Biochemist: What surface does this 90-residue minibinder cover on its target, a bacterial AFP-like domain-containing protein?

The target sequence is: MGEISYGPTENEEPSLQYRCSLYVAQDMKTREIFTKENLSAIRPGLGLPPKYFDMVVGGRVNQDVQKGTAVKWEILK

The starting binder is: HHLSKQQRRVRRVLQRLFRRFLRRQARRFPKHIKLMRLIAEDQTENAAETGMSVKQAKRRYRRLSRLMIAFGKDLVAADKAAAKGLKHHQ

Predicted starting complex, target first:
């Protein structure tokens, strides 16, 4: 049974744990504006790539979100 | 809520620029254009509310439009990767 686990780790997401992405850094209520204070680029890479930081800053969240939420399209639309 | 004359001018300038830009991008990114429009609308209101000059707002627009194109390309690439993964799995 030795190396059966290789399949999942070699899947479509092999390096997400090492990749940074955008996260909510402070609790936010719906319609609140993203700022440099409530948005951070940290690991893992479950959210938008950090290169979109400046596009997200100045926008609004569309639902209540807690600190630690990965910033994905679902909370921006 | 109450925007000054200058702030309303900034809003109008950005609304026109983003409207022209998004019309051009809709053919390229049909699945994602609604999200791009929402982002542009929020960015437009924020620029007006923060008191940017028209010159600053136009610079901001040029930067954002480039980021939105890059974003659209990444979203299309992600869609293709997901479709390829489904074919490969089967």
């Amino acid at each position: 049974m030795g190396e059966i686990s290789y399949g999942p780790t070699e899947n479509e997401e092999p390096s997400l744990q090492y990749r940074c992405s955008l996260y909510v850094a402070q609790d936010m209520k719906t319609r609140e504006i993203f700022t440099k204070e409530n948005l951070s680029a940290i690991r893992p890479g479950l959210g938008l790539p950090p290169k979109y930081f400046d596009m997200v800053v100045g926008g609004r969240v569309n639902q209540d979100v807690q600190k630690g939420t990965a910033v994905k399209w679902e909370i921006l639309k | 809520h109450h925007l000054s004359k200058q702030q309303r001018r900034v809003r109008r300038v950005l609304q026109r620029l983003f409207r022209r830009f998004l019309r051009r991008q809709a053919r390229r990114f049909p699945k994602h254009i609604k999200l791009m429009r929402l982002i542009a609308e929020d960015q437009t209101e924020n620029a007006a509310e923060t008191g940017m000059s028209v010159k600053q707002a136009k610079r901001r627009y040029r930067r954002l439009s480039r980021l939105m194109i890059a974003f659209g390309k990444d979203l299309v690439a992600a869609d293709k990767a997901a479709a390829k993964g489904l074919k490969h799995h089967q």

Structural biologist: Binder helices 2 and 3 cover a patch running from target Lys51 to Arg60, together with Arg31, Trp73 and Lys77. It mixes hydrophobic side chains, charges and exposed backbone. Every structure and binding effect here is computed, not measured. Each step is compared with the parent, the best design so far.

Biochemist: The first step is p.Met68Thr, in binder helix 3. What happens?

Structural biologist: Met68 only grazes target Met55. The substitution brings a large predicted loss, and the binder has no reliable placement. Threonine is shorter and beta-branched, so it may weaken the helix or its packing.

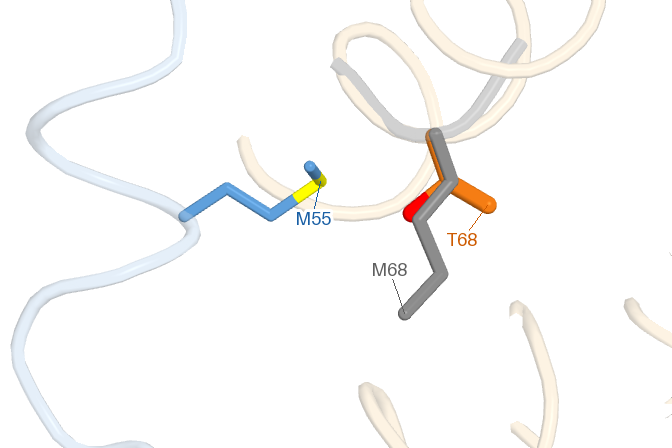
Binder p.Met68Thr on the parent's pose near target Met55, with the old side chain gray, the new one orange and the target blue. Throughout, dashed lines are the polar contacts of just the one model drawn; some don't hold up in repeat predictions, and the text doesn't count them.

Biochemist: What about p.Asp42Asn with p.Ala70Glu?

Structural biologist: Asp42, in helix 2, forms a salt bridge with target Arg31, rests against target Gly59 and Arg60, and hydrogen-bonds to the latter's backbone. The backbone of Ala70, in helix 3, bonds to target Tyr52. Predicted binding is reduced, and the pose is uncertain. Neutralizing the aspartate may cost the salt bridge, but either substitution could be responsible.

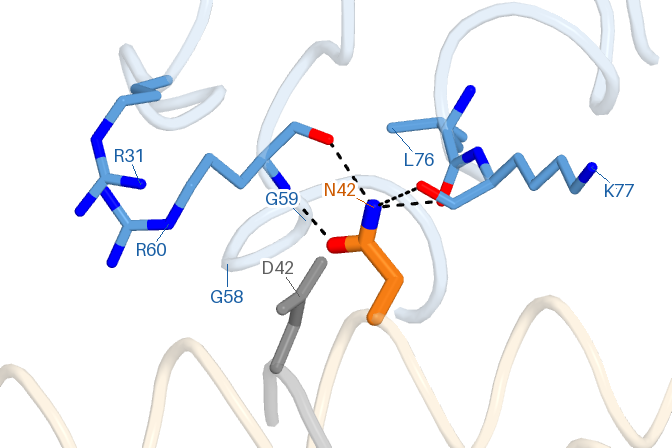
Binder p.Asp42Asn with target Arg31, Gly59 and Arg60.

Biochemist: And p.Ile39Phe with p.Asp74Ile?

Structural biologist: Ile39, in helix 2, lies against target Met55. Asp74, in helix 3, pairs with target Lys51 and hydrogen-bonds to target Tyr52. This variant scores far below the parent, with no dependable pose. The ring may crowd the interface, while isoleucine cannot make the aspartate's polar bonds.

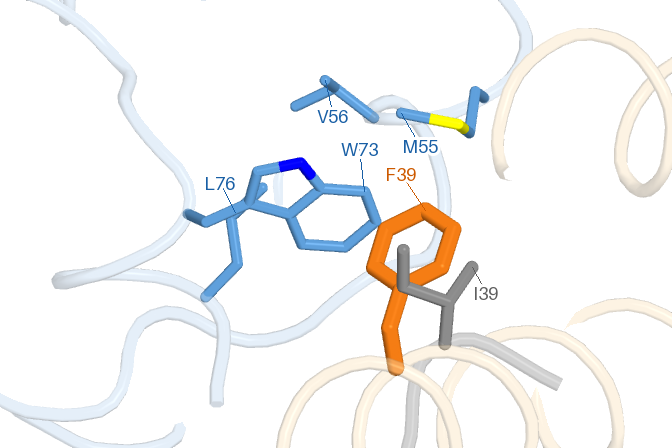
Binder p.Ile39Phe with target Met55, Val56, Trp73 and Leu76.

Biochemist: How does p.Asp42Thr fare?

Structural biologist: It replaces the partner of target Arg31 and is computed to be unfavorable. Its contacts are unresolved, but losing the charge pair plausibly matters in this parent.

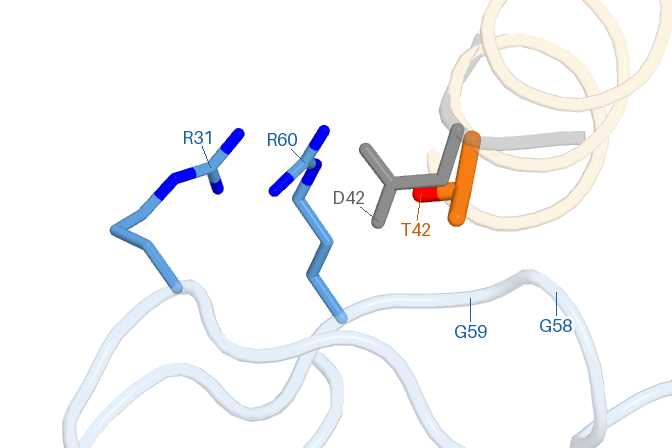
Binder p.Asp42Thr on the parent's pose, near target Arg31 and Arg60.

Biochemist: What about an aromatic residue there, p.Asp42Tyr?

Structural biologist: Again the aspartate beside target Arg31 and Gly59 goes. The predicted loss is large, and no trustworthy complex emerges. Besides lacking the charge, tyrosine may be too bulky so near the target backbone.

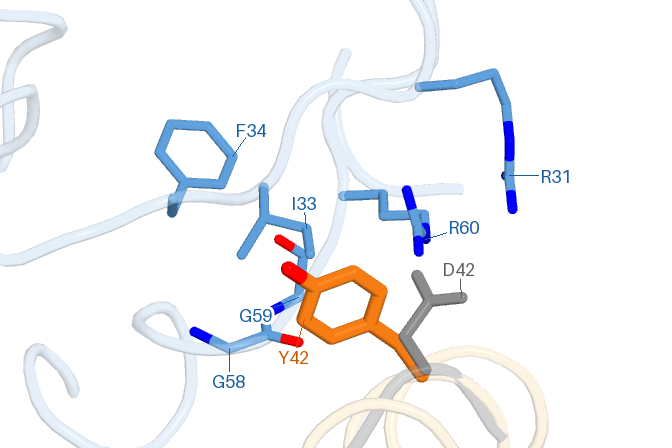
Binder p.Asp42Tyr on the parent's pose, near target Arg31, Ile33 and Gly59.

Biochemist: What does p.Phe71Trp do?

Structural biologist: Phe71, in helix 3, nestles among target Tyr52, Met55 and Trp73, and its backbone bonds to that tyrosine. Predicted binding is sharply reduced. The placement is doubtful, so I can only infer that the larger ring fits this hydrophobic patch poorly.

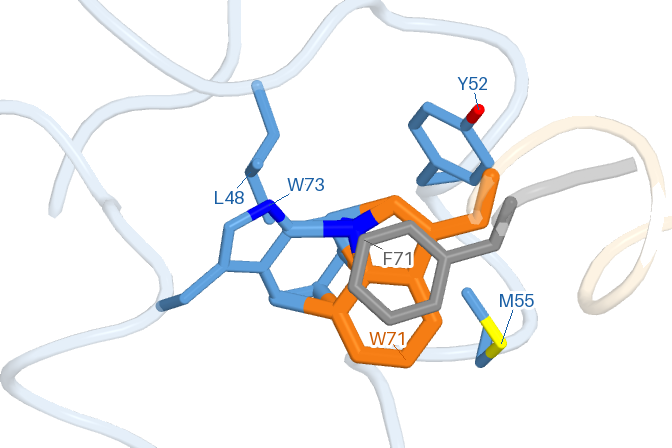
Binder p.Phe71Trp with target Leu48, Tyr52, Met55 and Trp73.

Biochemist: Next comes p.Leu64His with p.Asp74Val.

Structural biologist: Leu64, in helix 3, touches target Met55, while Asp74 engages target Lys51 and Tyr52. The pair is computed to be strongly unfavorable and leaves the pose unsettled. A polar ring beside methionine, the missing carboxylate, or both could explain it.

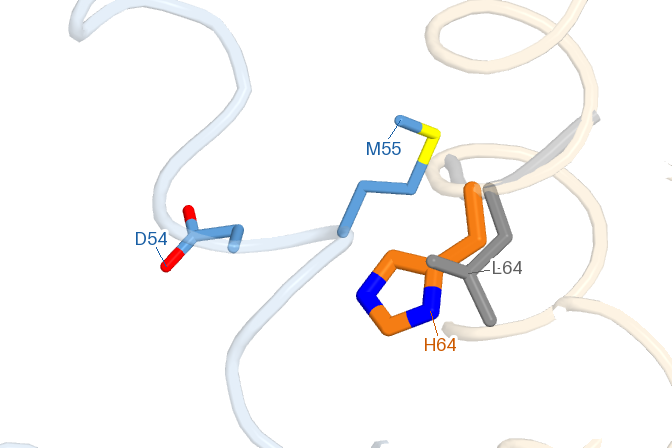
Binder p.Leu64His on the parent's pose, near target Asp54 and Met55.

Biochemist: And p.Leu35Gln with p.Leu75Gln?

Structural biologist: Leu35, in helix 2, leans on target Lys77, and Leu75, in helix 3, on target Trp73. Predicted binding is improved, so this becomes the parent. Both glutamines brush target Trp73, Gln35 also skims target Leu76, and binder Ile39 now meets that tryptophan. Polar residues may suit these peripheral positions, though neither substitution can take sole credit.

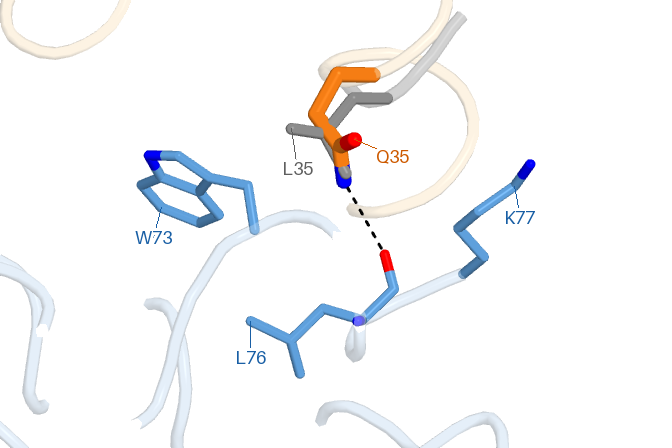
Binder p.Leu35Gln with target Trp73, Leu76 and Lys77.

Biochemist: What follows from p.Phe71Ile?

Structural biologist: It removes the ring lying among target Tyr52, Met55 and Trp73. There is a large predicted loss, without a credible pose. Since tryptophan also does poorly, the site seems to prefer phenylalanine's particular size and shape over hydrophobicity alone.

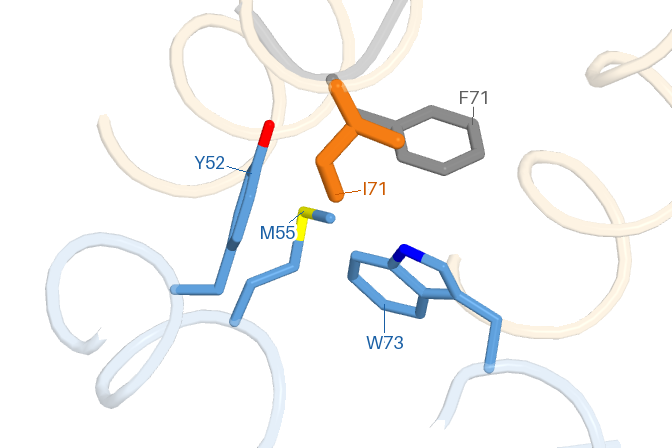
Binder p.Phe71Ile on the parent's pose, near target Tyr52, Met55 and Trp73.

Biochemist: How about p.Leu67Val?

Structural biologist: Leu67, in helix 3, sits against target Asp54 and Met55. Predicted binding is essentially unchanged, and the parent stays. Valine touches target Tyr52 and Met55. Binder Asn46 gains hydrogen bonds to target Gly58 and Arg60, while binder Arg60 and Phe71 lose theirs to target Asp54 and Tyr52, respectively. These shifts may cancel out.

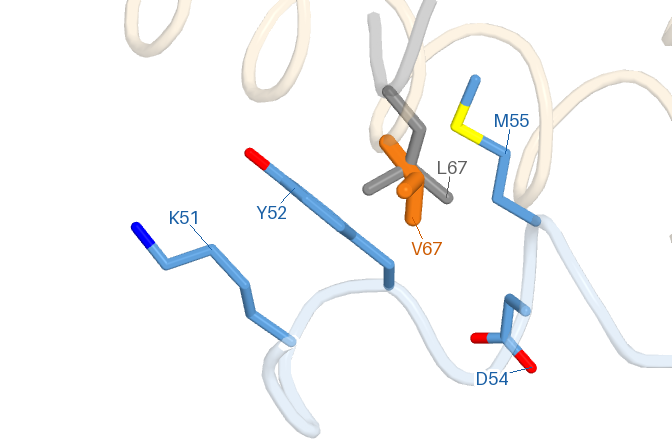
Binder p.Leu67Val with target Tyr52, Asp54 and Met55.

Biochemist: What happens with p.Gln35Lys?

Structural biologist: Gln35 makes only glancing contact with target Trp73 and Leu76. The variant scores above the parent and replaces it. Lysine hydrogen-bonds to the backbone of both residues, and binder Met68 settles against target Met55. Lysine's long chain probably brings its amine within reach of exposed carbonyls.

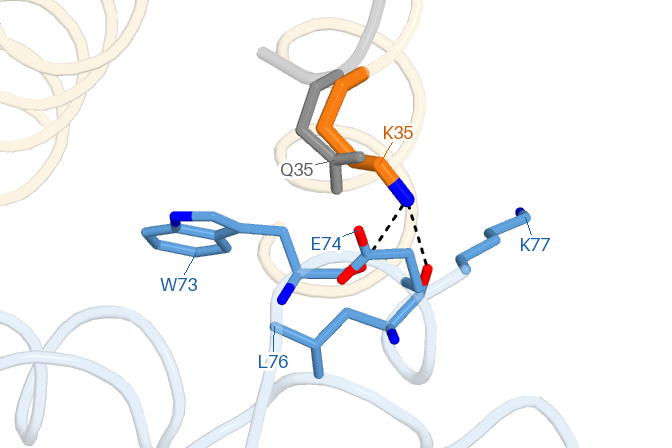
Binder p.Gln35Lys with target Trp73, Glu74, Leu76 and Lys77.

Biochemist: Now take p.Asp42Thr together with p.Arg63Lys.

Structural biologist: In this parent, Asp42 forms salt bridges with target Arg31 and Lys77 and touches target Arg60. Arg63, in helix 3, pairs with target Asp54. The result is a predicted gain, and both are carried forward. Thr42 rests on target Gly59 and Arg60, and Lys63 keeps the salt bridge, while binder Leu38 and Met68 loosen their contacts. None of that clearly explains the gain. Threonine alone is unfavorable in the starting design, so Lys63 or the changed background may make the difference.

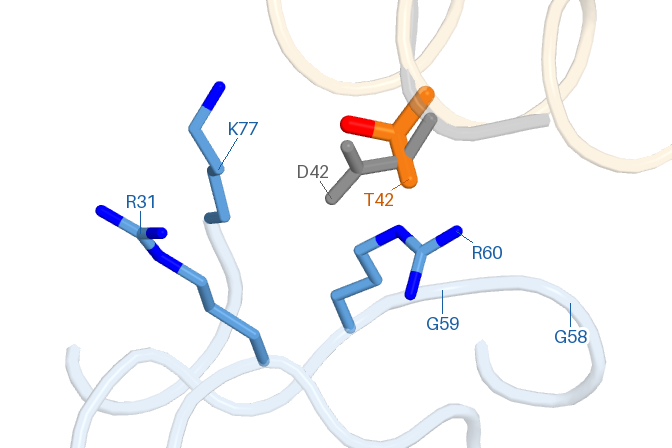
Binder p.Asp42Thr with target Arg31, Gly59, Arg60 and Lys77.

Biochemist: What of p.Leu22Tyr with p.Leu38Asp?

Structural biologist: Leu22, in helix 1, has no persistent target contact, and Leu38, in helix 2, just reaches target Lys77. The variant scores about level with the parent and is set aside. Tyr22 makes no steady contact either, and Asp38 remains marginal, which may explain the tie, although binder Met68 regains its packing against target Met55.

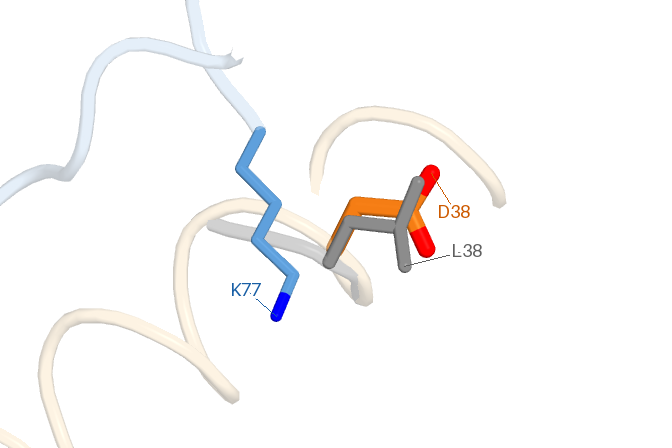
Binder p.Leu38Asp with target Lys77.

Biochemist: And p.Lys63Ala?

Structural biologist: Lys63 lies along target Asp54 and pairs with its charge. Predicted binding is greatly reduced. Alanine makes no lasting contact, suggesting that a long, positive side chain matters here, as both arginine and lysine provide.

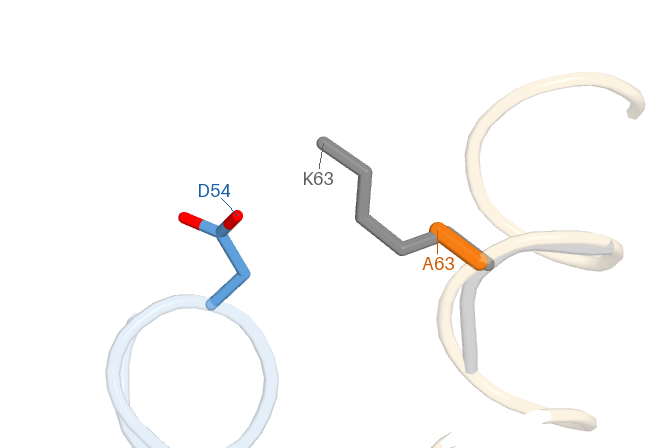
Binder p.Lys63Ala with target Asp54.

Biochemist: How does p.Lys63Asn fare alongside p.Asp74Leu?

Structural biologist: The old residues form salt bridges with target Asp54 and Lys51, respectively. This combination scores far below the parent and cannot be placed with confidence. Both replacements are neutral, so helix 3 probably loses its charge pairing on either side of the hydrophobic patch.

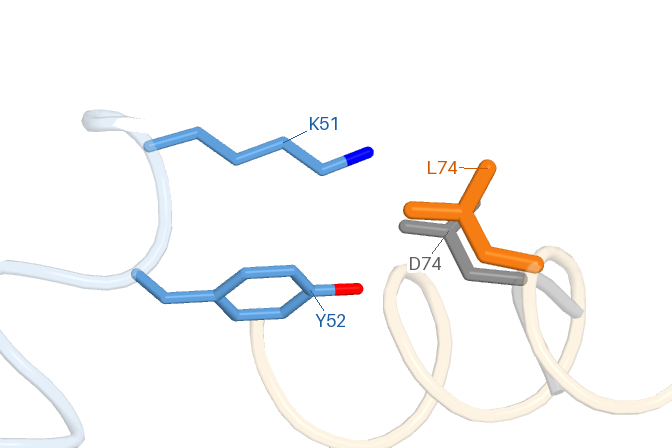
Binder p.Asp74Leu on the parent's pose, near target Lys51 and Tyr52.

Biochemist: What does p.Gln43Asn do?

Structural biologist: Gln43, in helix 2, hydrogen-bonds to the backbone of target Met55 and Val57 and lies over target Gly58. A large predicted loss follows, with no clear docking arrangement. Asparagine keeps the amide but is one methylene shorter, perhaps too short to reach that backbone.

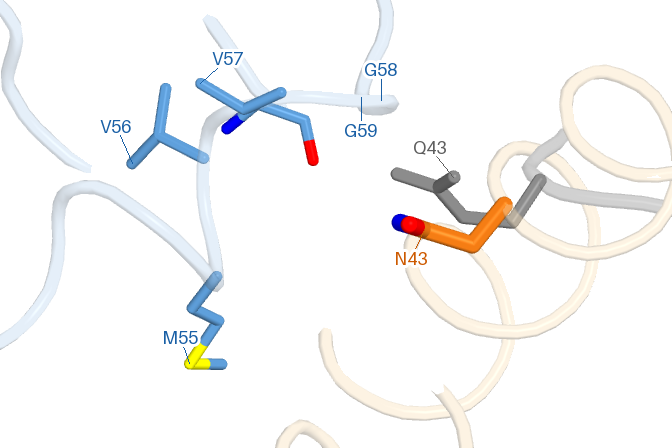
Binder p.Gln43Asn with target Met55, Val57 and Gly58.

Biochemist: And p.Thr42Asp with p.Leu67Arg?

Structural biologist: Thr42 contacts target Gly59 and Arg60, and Leu67 covers target Asp54 and Met55. The step is computed to be highly unfavorable, and its geometry is unreliable. Earlier parents accommodate Asp42, so I suspect the bulky, charged arginine beside the methionine, though its effect is not isolated.

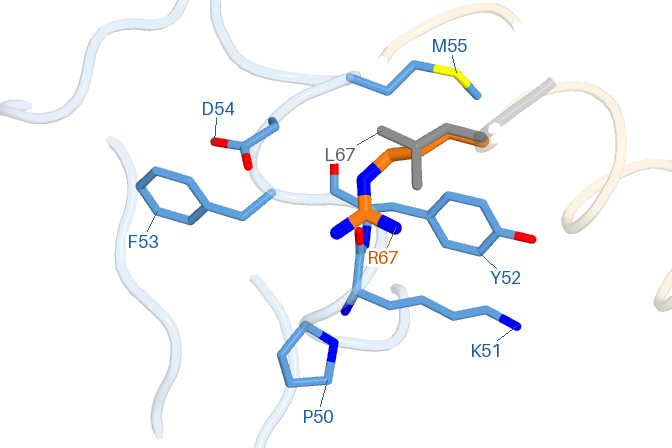
Binder p.Leu67Arg on the parent's pose, near target Tyr52, Asp54 and Met55.

Biochemist: What about p.Gln43Glu with p.Arg60Tyr?

Structural biologist: Gln43 bonds to the target backbone at Met55 and Val57, and the binder's own Arg60, in helix 3, does so at Asp54 and Val57. Predicted binding is much reduced, with no convincing pose. Glutamate lacks glutamine's hydrogen-bond donor and tyrosine lacks arginine's guanidinium, so either could leave target carbonyls without partners.

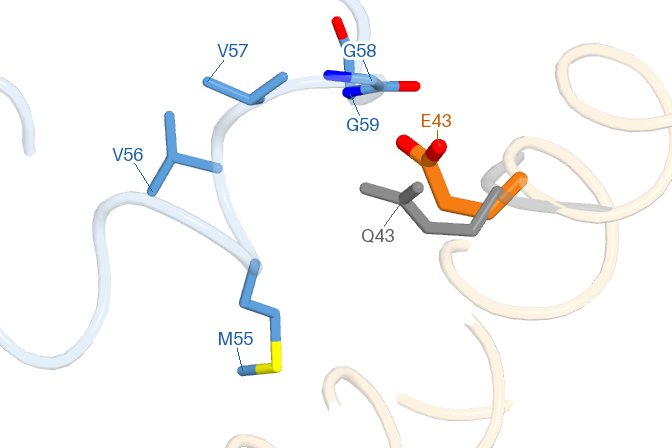
Binder p.Gln43Glu on the parent's pose, near target Met55, Val57 and Gly58.

Biochemist: How does p.Leu38Asp do by itself?

Structural biologist: Leu38 lightly touches target Lys77. The substitution gives a predicted gain and is kept. Aspartate also only brushes that lysine, while binder Met68 again presses against target Met55. Charge attraction may help, but no salt bridge appears. The same contacts arise alongside p.Leu22Tyr without a gain, so the tyrosine seems to offset the benefit in a way the contacts do not explain.

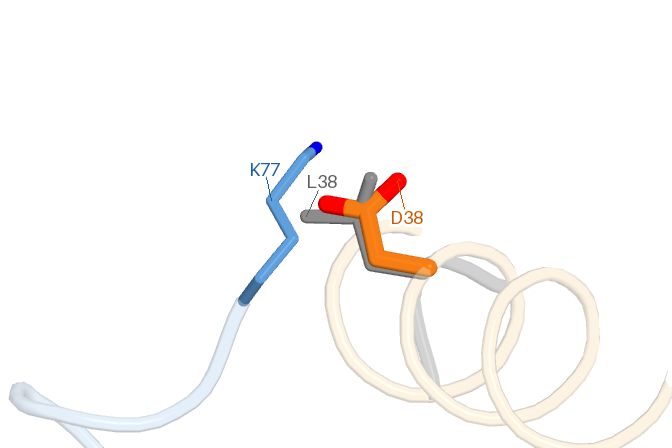
Binder p.Leu38Asp beside target Lys77.

Biochemist: Which design is best overall?

Structural biologist: That one, which differs from the start by p.Leu35Lys, p.Leu38Asp, p.Asp42Thr, p.Arg63Lys and p.Leu75Gln. It scores far above the starting design, and its interface is confidently predicted.

Its sequence is: HHLSKQQRRVRRVLQRLFRRFLRRQARRFPKHIKKMRDIAETQTENAAETGMSVKQAKRRYRKLSRLMIAFGKDQVAADKAAAKGLKHHQ

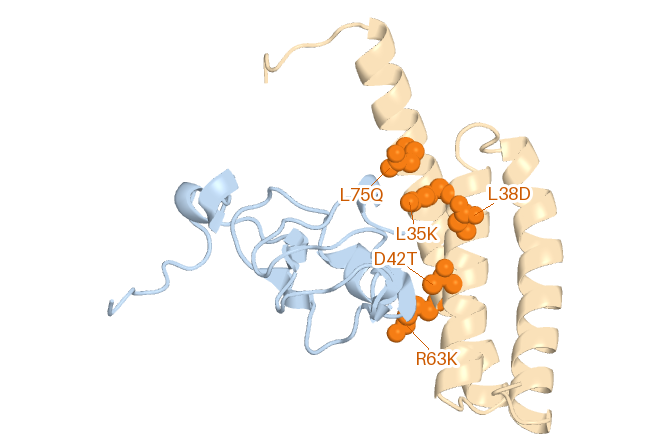
The final complex, with the target pale blue, the binder pale orange and side chains that differ from the start as orange spheres.

Biochemist: So what does this target want from a binder?

Structural biologist: The predictions favor a hydrophobic cluster around target Met55, made of binder Ile39, Leu64, Leu67, Met68 and Phe71. Valine is tolerated at 67, but threonine at 68 and tryptophan or isoleucine at 71 are strongly disfavored.

Around that cluster, they favor long hydrogen-bond donors that reach the target backbone, namely binder Lys35, Gln43 and Arg60. They also favor complementary charges, with binder Lys63 facing target Asp54 and binder Asp74 facing target Lys51, although Asp74 is only ever replaced in paired substitutions. Binder Glu49 pairs with target Arg60 but is never varied. At the edge, binder Asp38 is preferred to leucine, while Thr42 and Gln75 have support only in combinations.

The changes to avoid, by these predictions, are shortening binder Gln43, removing the positive side chain at 63, putting a bulky ring at 42 and, less certainly, introducing polar or charged residues into the hydrophobic cluster.